# Mutating a minibinder against an IclR family transcriptional regulator

The starting design was a 71-residue helical minibinder, modelled with its first two helices and the following loop lying against an IclR family transcriptional regulator.

Target: MGKYEASTLKKGLQILDLLAENRILTLTEISHMLELNKTTAFRLLHTLEDMNYIAKRGNYFELNTKKFHSPKEGKTSIDWTTLRNPYLLGKNVGENVYIGTLEGADLVMRQIIKPPFNEPFNEEIGDRSMAHYSALGKVILAYLNPDEQQETFSLLQSAPATENTFIDPELLLYHLDVIKKQGFALDDEERFLGLRCIAAPVFKDNKVVAAVAIDGPIERMKRNLLRGLTNKVIAASEKITDEINAYF

Starting binder: MTERDRALEKILERGDDRALRQIGRMPFFKFIFKDEDDFVEKFSSSKGFSPEVLELLRRAYRLVYEERRRD

Predicted starting complex, target first:
Amino acid sequence: MGKYEASTLKKGLQILDLLAENRILTLTEISHMLELNKTTAFRLLHTLEDMNYIAKRGNYFELNTKKFHSPKEGKTSIDWTTLRNPYLLGKNVGENVYIGTLEGADLVMRQIIKPPFNEPFNEEIGDRSMAHYSALGKVILAYLNPDEQQETFSLLQSAPATENTFIDPELLLYHLDVIKKQGFALDDEERFLGLRCIAAPVFKDNKVVAAVAIDGPIERMKRNLLRGLTNKVIAASEKITDEINAYF
Amino acid sequence: MTERDRALEKILERGDDRALRQIGRMPFFKFIFKDEDDFVEKFSSSKGFSPEVLELLRRAYRLVYEERRRD
Repeated sequence: MGKYEASTLKKGLQILDLLAENRILTLTEISHMLELNKTTAFRLLHTLEDMNYIAKRGNYFELNTKKFHSPKEGKTSIDWTTLRNPYLLGKNVGENVYIGTLEGADLVMRQIIKPPFNEPFNEEIGDRSMAHYSALGKVILAYLNPDEQQETFSLLQSAPATENTFIDPELLLYHLDVIKKQGFALDDEERFLGLRCIAAPVFKDNKVVAAVAIDGPIERMKRNLLRGLTNKVIAASEKITDEINAYF
Repeated sequence: MTERDRALEKILERGDDRALRQIGRMPFFKFIFKDEDDFVEKFSSSKGFSPEVLELLRRAYRLVYEERRRD
């Protein structure tokens, strides 16, 4: 089966596949992942760039979207899986990154980015959970306008996910006010015991449309790290907001 | 004092240990407070809570004290 393959073409196509799967990669990352020496990887990347299949931005390479899609289409829904900044957040913090949106009372998972070597997890794009169970859902709820917040709140179920879940309506509303004032939400073992999650809101035209979050085990997300991690999530949420308002 | 501050005050005044524990575990407060005095000051600042409500806030902090000490 392999006796007719052109090794150099195969490696070039493998670079394109890696960029499609990972959004952005450095020369060193590509070299390591394909077990290529850096000179070979450089030549392949240079050729792909010269032919407009990829572009370089700073130290990162990415697919050239003009080469791989139809000419400009009109106003489309946001494709959460194509955003660059969630991948940058993941490289910066080394934990899982999520984007979620609300549909009714459900948080719907739109993007999941897992670093290599993190534990396997069963979450998938499209998974649904009650909005108040997680930092993702809580931060979106906090930023909804009053009518939308009340409507969503009326659909929430009272069953807790853990003993730490906020289920009392008045306590939850107070907590949402705190979240809105501080600009982020923390999920401290409220969805799953042993996990912490930090989320910040994403806006389209000044209206909350999504949240970005990181999560990890409490053994890695210790209290003394939370302030620094929170600042990184907030900064990423602002860059993601800029990204979606520039392209959608 | 806001309407939500009044609602929180009523929840505190009921003295229900579950509600007090949830207030003490409120995630924002868990990682920004160094001790009971810091918790009470930051939580109650500008809200006009009575001394009785302030003592209930101290109790909310104390119910989760062991968790904060280990982390």

Binder residues Leu8, Ile11, Ile23, Met26 and Phe43 covered a largely hydrophobic patch around the target's Phe166, Leu171 and Tyr174. Around it, binder Arg4 paired with target Asp177, Arg25 with Glu189, and Asp71 with Arg196 and Arg223.

All structures and binding effects described here come from computation rather than experiment. Each variant was made from, and compared with, the best design so far, called the incumbent.

## R25I+M26Q

Binder Arg25, in helix 2, lay against target Asn164 and formed a salt bridge with Glu189. Its neighbour Met26 touched Phe166, Tyr174 and His175. Computed binding went down when both were replaced, and the variant could not be placed reliably on the target. Losing a charge pair and putting an amide among aromatic rings are both plausible costs, but this variant could not separate them.

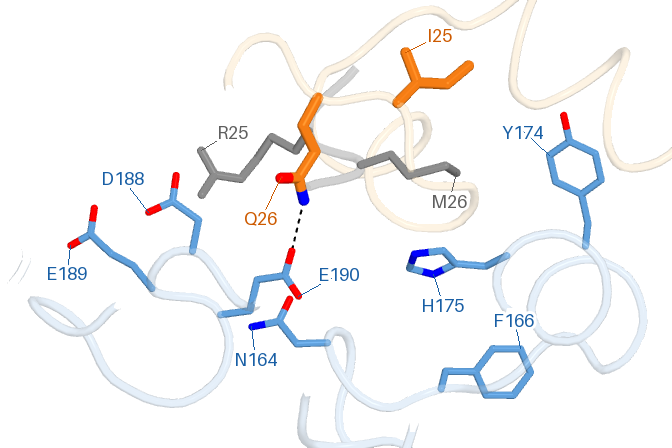
R25I+M26Q near target Asn164, Phe166, Tyr174, His175 and Glu189, with old side chains in gray, new ones in orange and target residues in blue. Dashes in these pictures mark polar contacts in a single prediction; the text goes by what most predictions agree on, which may be fewer bonds.

## R18Y

Binder Arg18, also in helix 2, only grazed target Glu163, Thr165 and Ile167. Tyrosine here was predicted to be neutral, so the starting design remained the incumbent. The new residue hydrogen-bonded to the Thr165 backbone and rested on Ile167, but these contacts brought no clear advantage.

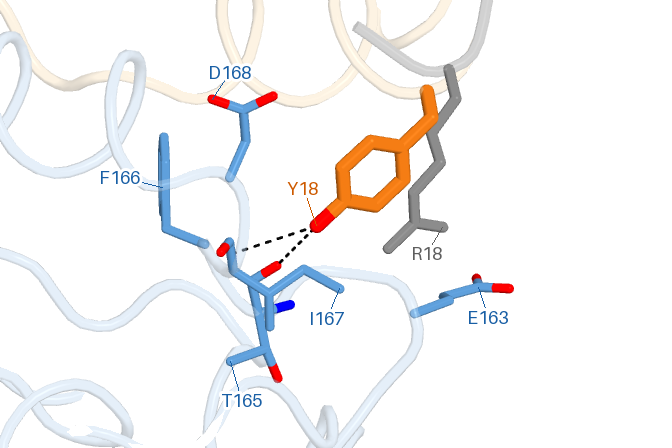
R18Y beside target Glu163, Thr165 and Ile167.

## F28Y+K47R

In the binder's loops, Phe28 touched target Val178 and Lys47 hydrogen-bonded to Tyr174. Mutating both left computed binding about level, and neither change was kept. Arg47 preserved the hydrogen bond. Tyr28 bonded to His175 and the Leu186 backbone and also touched Gln182 and Phe184, while binder Pro27 lost His175 and Leu186. The loop may simply have traded one set of contacts for another.

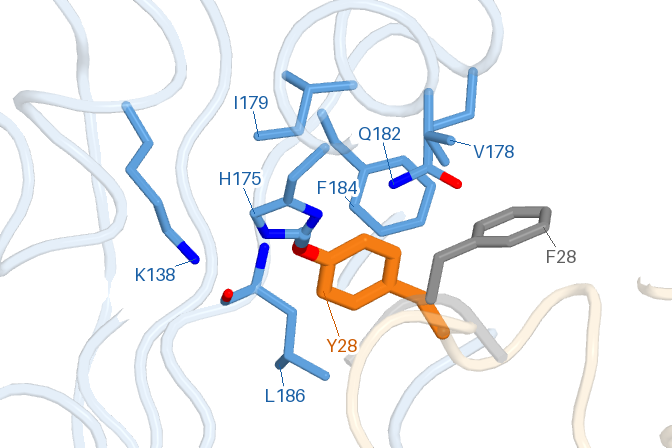
F28Y among target His175, Val178, Gln182, Phe184 and Leu186.

## A19F+M26Q

Binder Ala19, in helix 2, made only marginal contact with target Leu171, whereas Met26 sat against Phe166, Tyr174 and His175. This pair was predicted to impair binding severely, and no trustworthy binding mode emerged. M26Q had now appeared in two deleterious variants, suggesting that the aromatic patch prefers a nonpolar partner, although crowding by Phe19 could also have contributed.

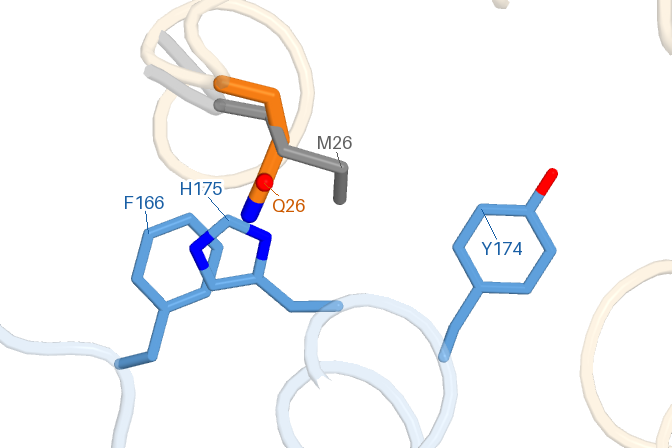
M26Q near target Phe166, Tyr174 and His175, with the variant laid onto the earlier design's pose.

## Q22N

Binder Gln22, in helix 2, hydrogen-bonded to the backbone of target Thr165 and touched Phe166 and Leu171. Shortening it by one methylene was predicted to be beneficial, and this variant became the incumbent. Asn22 kept the hydrophobic contacts but bonded to the Asn164 backbone instead. The shorter amide may have let helix 2 sit more snugly against this target loop, even though binder Glu67 now came close to the like-charged Glu163.

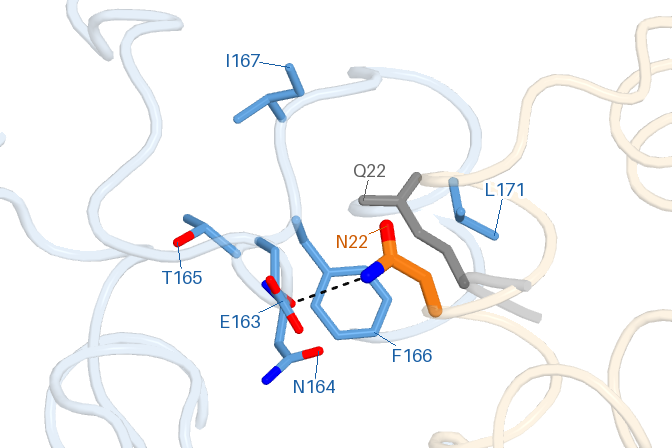
Q22N beside target Asn164, Thr165, Phe166 and Leu171.

## A7I+R18Y

Binder Ala7, in helix 1, had no lasting target contact. Arg18 was well engaged in the new incumbent, touching target Pro160, Glu163 and Ile167 and bonding to the backbones of Thr162, Glu163 and Thr165. The double mutant underperformed in silico. Ile7 reached Glu170, and Tyr18 bonded to the Thr165 and Ile167 backbones. However, the bond from binder Asn22 to Asn164 and the salt bridge from Arg25 to Glu189 disappeared along with much of Arg18's network, which probably outweighed the gains.

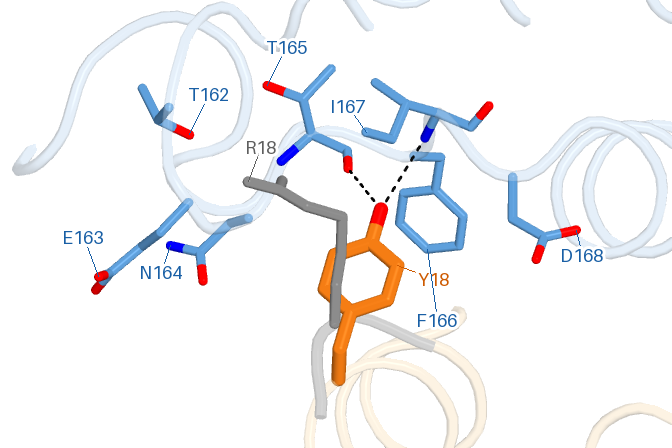
R18Y along target Thr162, Glu163, Thr165 and Ile167.

## R4Y+R18Y

Binder Arg4, in helix 1, touched target Tyr174 and formed a salt bridge with Asp177, while Arg18 held the loop from Pro160 to Ile167. With tyrosine at both positions, computed binding went down. Tyr4 lay against Leu173, Tyr174 and Asp177 but could not supply the charge pair. Tyr18 kept just the Thr165 backbone bond and the Ile167 contact. Either loss could have mattered.

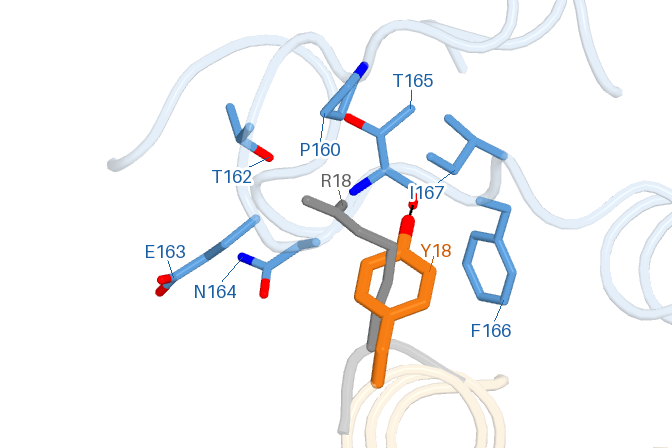
R18Y near target Pro160, Thr162, Thr165 and Ile167.

## R18Y on the Q22N background

This variant changed only binder Arg18, with its backbone bonds to target Thr162, Glu163 and Thr165. The mutation was predicted to be deleterious. Tyr18 touched Glu163 and Ile167, but of those bonds only the one to Thr165 survived. A guanidinium group can donate to several carbonyls at once, which a phenol cannot. That would explain why the swap was neutral when Arg18 was loosely engaged and costly once it was anchored.

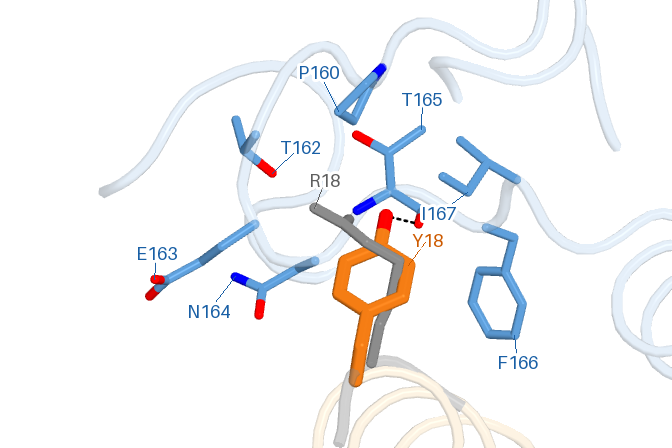
R18Y against target Thr162, Glu163, Thr165 and Ile167.

## R18Y+A19N

Here the replacement of binder Arg18, anchored to the same target loop, was combined with a change at Ala19, which just brushed Leu171. The variant outperformed the incumbent in silico and replaced it. Tyr18 lay along Glu163, Thr165 and Ile167 and kept the Thr165 backbone bond. Asn19 reached Asp168 and Leu171, and binder Arg21 gained a hydrogen bond to Asn164.

Since R18Y alone had been deleterious on this background, A19N made the difference, probably by filling space that alanine left open with a group suited to the polar Asp168. Whether it needed Tyr18 was not tested.

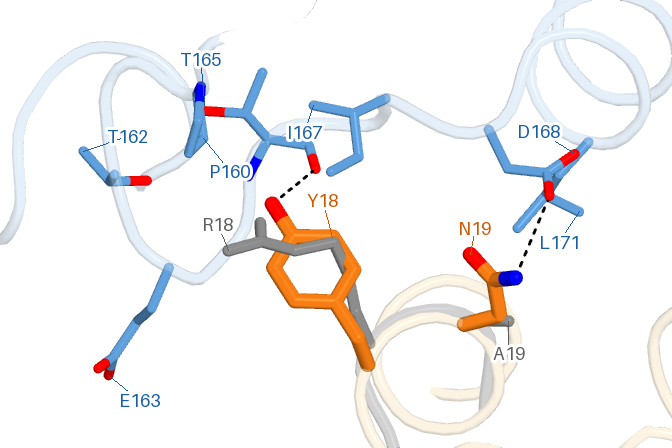
R18Y+A19N beside target Glu163, Thr165, Ile167, Asp168 and Leu171.

## R14Q+F29K

Binder Arg14, in helix 1, formed a salt bridge with target Asp168. Phe29, in the loop after helix 2, had no persistent target contact. Computed binding dropped sharply, leaving no dependable model of the complex. The missing charge pair is one possible cause, but lysine in place of phenylalanine might also have unsettled the binder's loop.

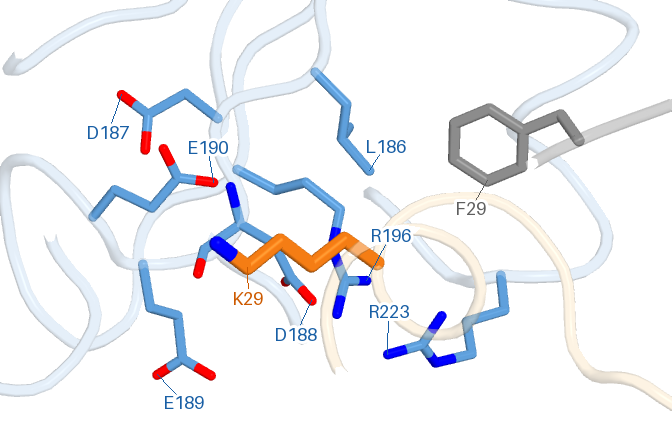
F29K near target Leu186, Asp188, Arg196 and Arg223, with the variant laid onto the earlier design's pose.

## R21Y+F29L

Binder Arg21, in helix 2, hydrogen-bonded to target Asn164 and the Glu163 backbone, while Phe29 had no regular partner. The pair was predicted to impair binding. Leu29 found a hydrophobic site at Phe184, Leu186 and Leu226, but Tyr21 hardly reached Asn164. Binder Asn22 also lost its bond to Asn164, and Arg25 bonded there instead while switching from Glu189 to Glu190. Disruption around Asn164 seems the likelier cost.

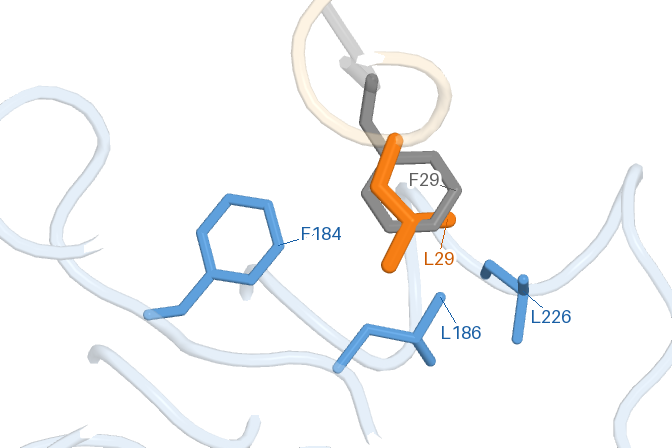
F29L beside target Phe184, Leu186 and Leu226.

## R21Y+R25N

This variant replaced Arg21, the binder's link to target Glu163 and Asn164, together with Arg25, which touched Asn164 and formed salt bridges with Asp188 and Glu189. It was predicted to be strongly deleterious, and its position on the target was uncertain. Stripping two positive charges from beside an acidic surface is a likely reason. The earlier R25I variant fits this reading, although Arg25 was never changed alone.

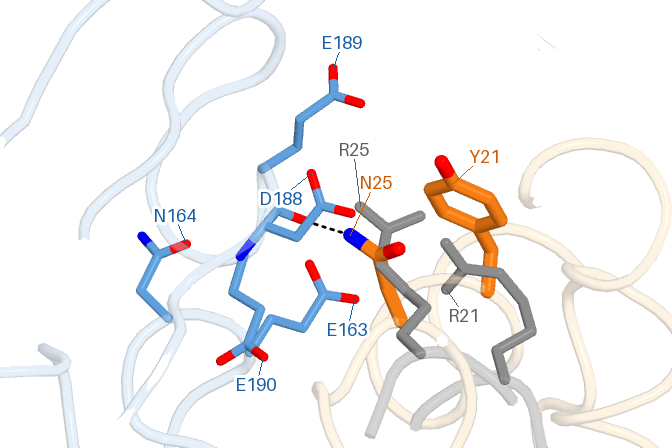
R21Y+R25N near target Glu163, Asn164, Asp188 and Glu189.

## Y18F+R21L

Binder Tyr18 bonded to the backbone of target Thr165, and Arg21 to Glu163 and Asn164. With both made nonpolar, the variant badly underperformed in silico and gave no convincing docked structure. Neither new side chain can form hydrogen bonds, so the target's polar loop was presumably left short of partners.

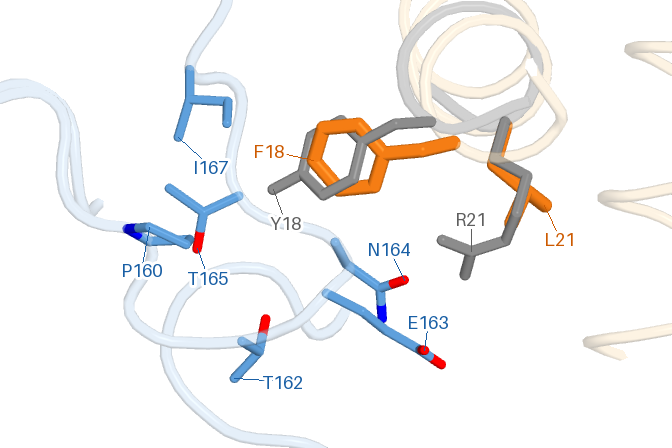
Y18F+R21L near target Glu163, Asn164, Thr165 and Ile167.

## K10R+I32D

Binder Lys10, in helix 1, had no stable target contact, and Ile32, in the loop after helix 2, only skimmed target Arg227. Computed binding went up, making this variant the incumbent. Arg10 formed a salt bridge with Glu170, and Asp32 formed one with Arg227. Binder Ala7 also came to touch Glu170. Matching charges at the rim probably helped, though the credit cannot be divided between the mutations.

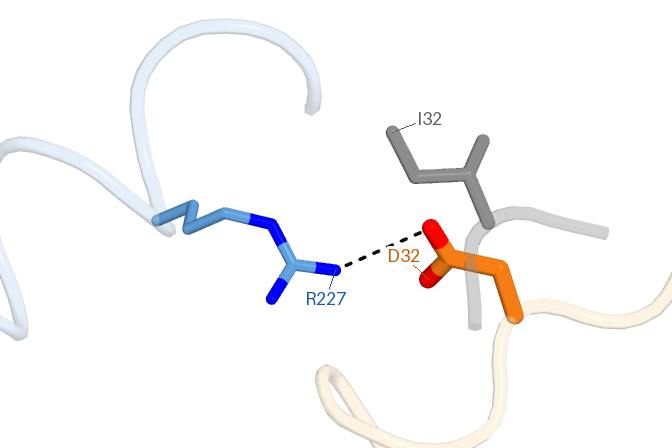
I32D beside target Arg227.

## I11V+F31H

Binder Ile11, in helix 1, rested on target Glu170 and Leu171, while the loop residue Phe31 made no consistent target contact. The pair was predicted to improve binding and was kept. Val11 retained the same partners, and His31 still had none. Elsewhere, binder Met26 gained Leu171 and Phe28 gained Phe184 and Leu186, while Ala7 lost Glu170 and Pro27 lost Leu186. A small repacking may be responsible, but the mutated residues' own contacts do not explain the result.

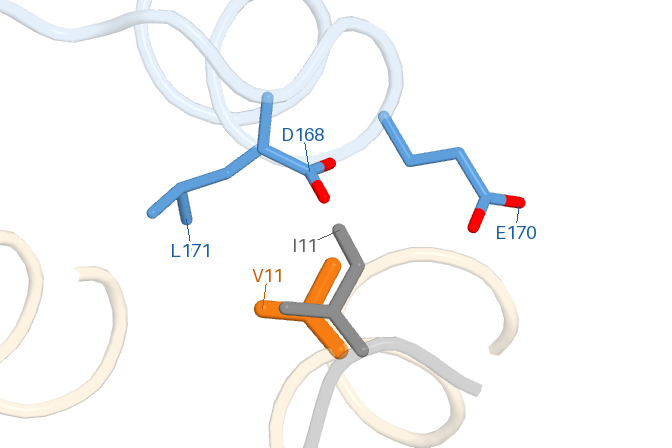
I11V beside target Asp168, Glu170 and Leu171.

## What the target wants from a binder

The best design overall carried K10R+I11V+R18Y+A19N+Q22N+F31H+I32D. It had a confidently modelled interface and far outperformed the starting design in silico.

Final binder: MTERDRALERVLERGDDYNLRNIGRMPFFKHDFKDEDDFVEKFSSSKGFSPEVLELLRRAYRLVYEERRRD

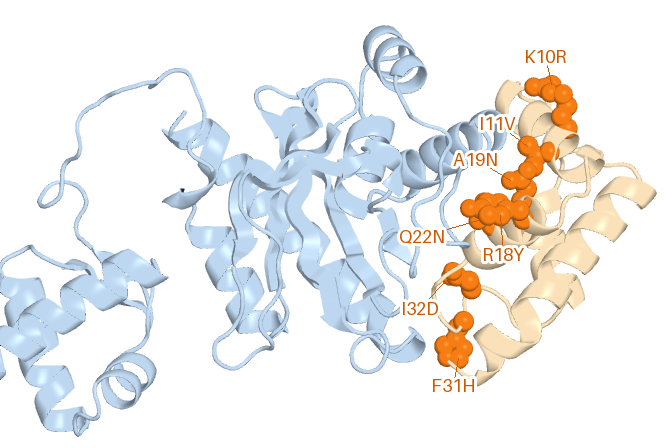
The whole final complex, with the target in pale blue, the binder in pale orange and side chains that differ from the start as orange spheres.

The predictions favor a nonpolar centre, with binder Leu8, Val11, Ile23, Met26 and Phe43 covering target Phe166, Leu171 and Tyr174. In the final model, binder Phe28 and Phe29 extended this surface across Phe184, Leu186 and Leu226.

Along the target loop from Thr162 to Asp168, they favor hydrogen-bonding side chains of suitable reach: Tyr18 together with Asn19, plus Arg21 and Asn22. The clearest individual evidence supports asparagine at 22 and, alongside Tyr18, at 19.

At the rim, they favor complementary charges. Binder Arg10 and Arg14 faced the acidic Asp168 and Glu170, Arg25 faced Asp188 and Glu189, Asp32 faced Arg227, and Asp71 faced Arg196 and Arg223.

The changes to avoid, on computed evidence that mostly comes from paired mutations, are putting glutamine at 26, removing the arginines at 4, 14, 21 or 25, and presenting only nonpolar groups at 18 and 21. New contacts did not guarantee better computed binding, so judge each mutation by what it displaces and by the background it enters.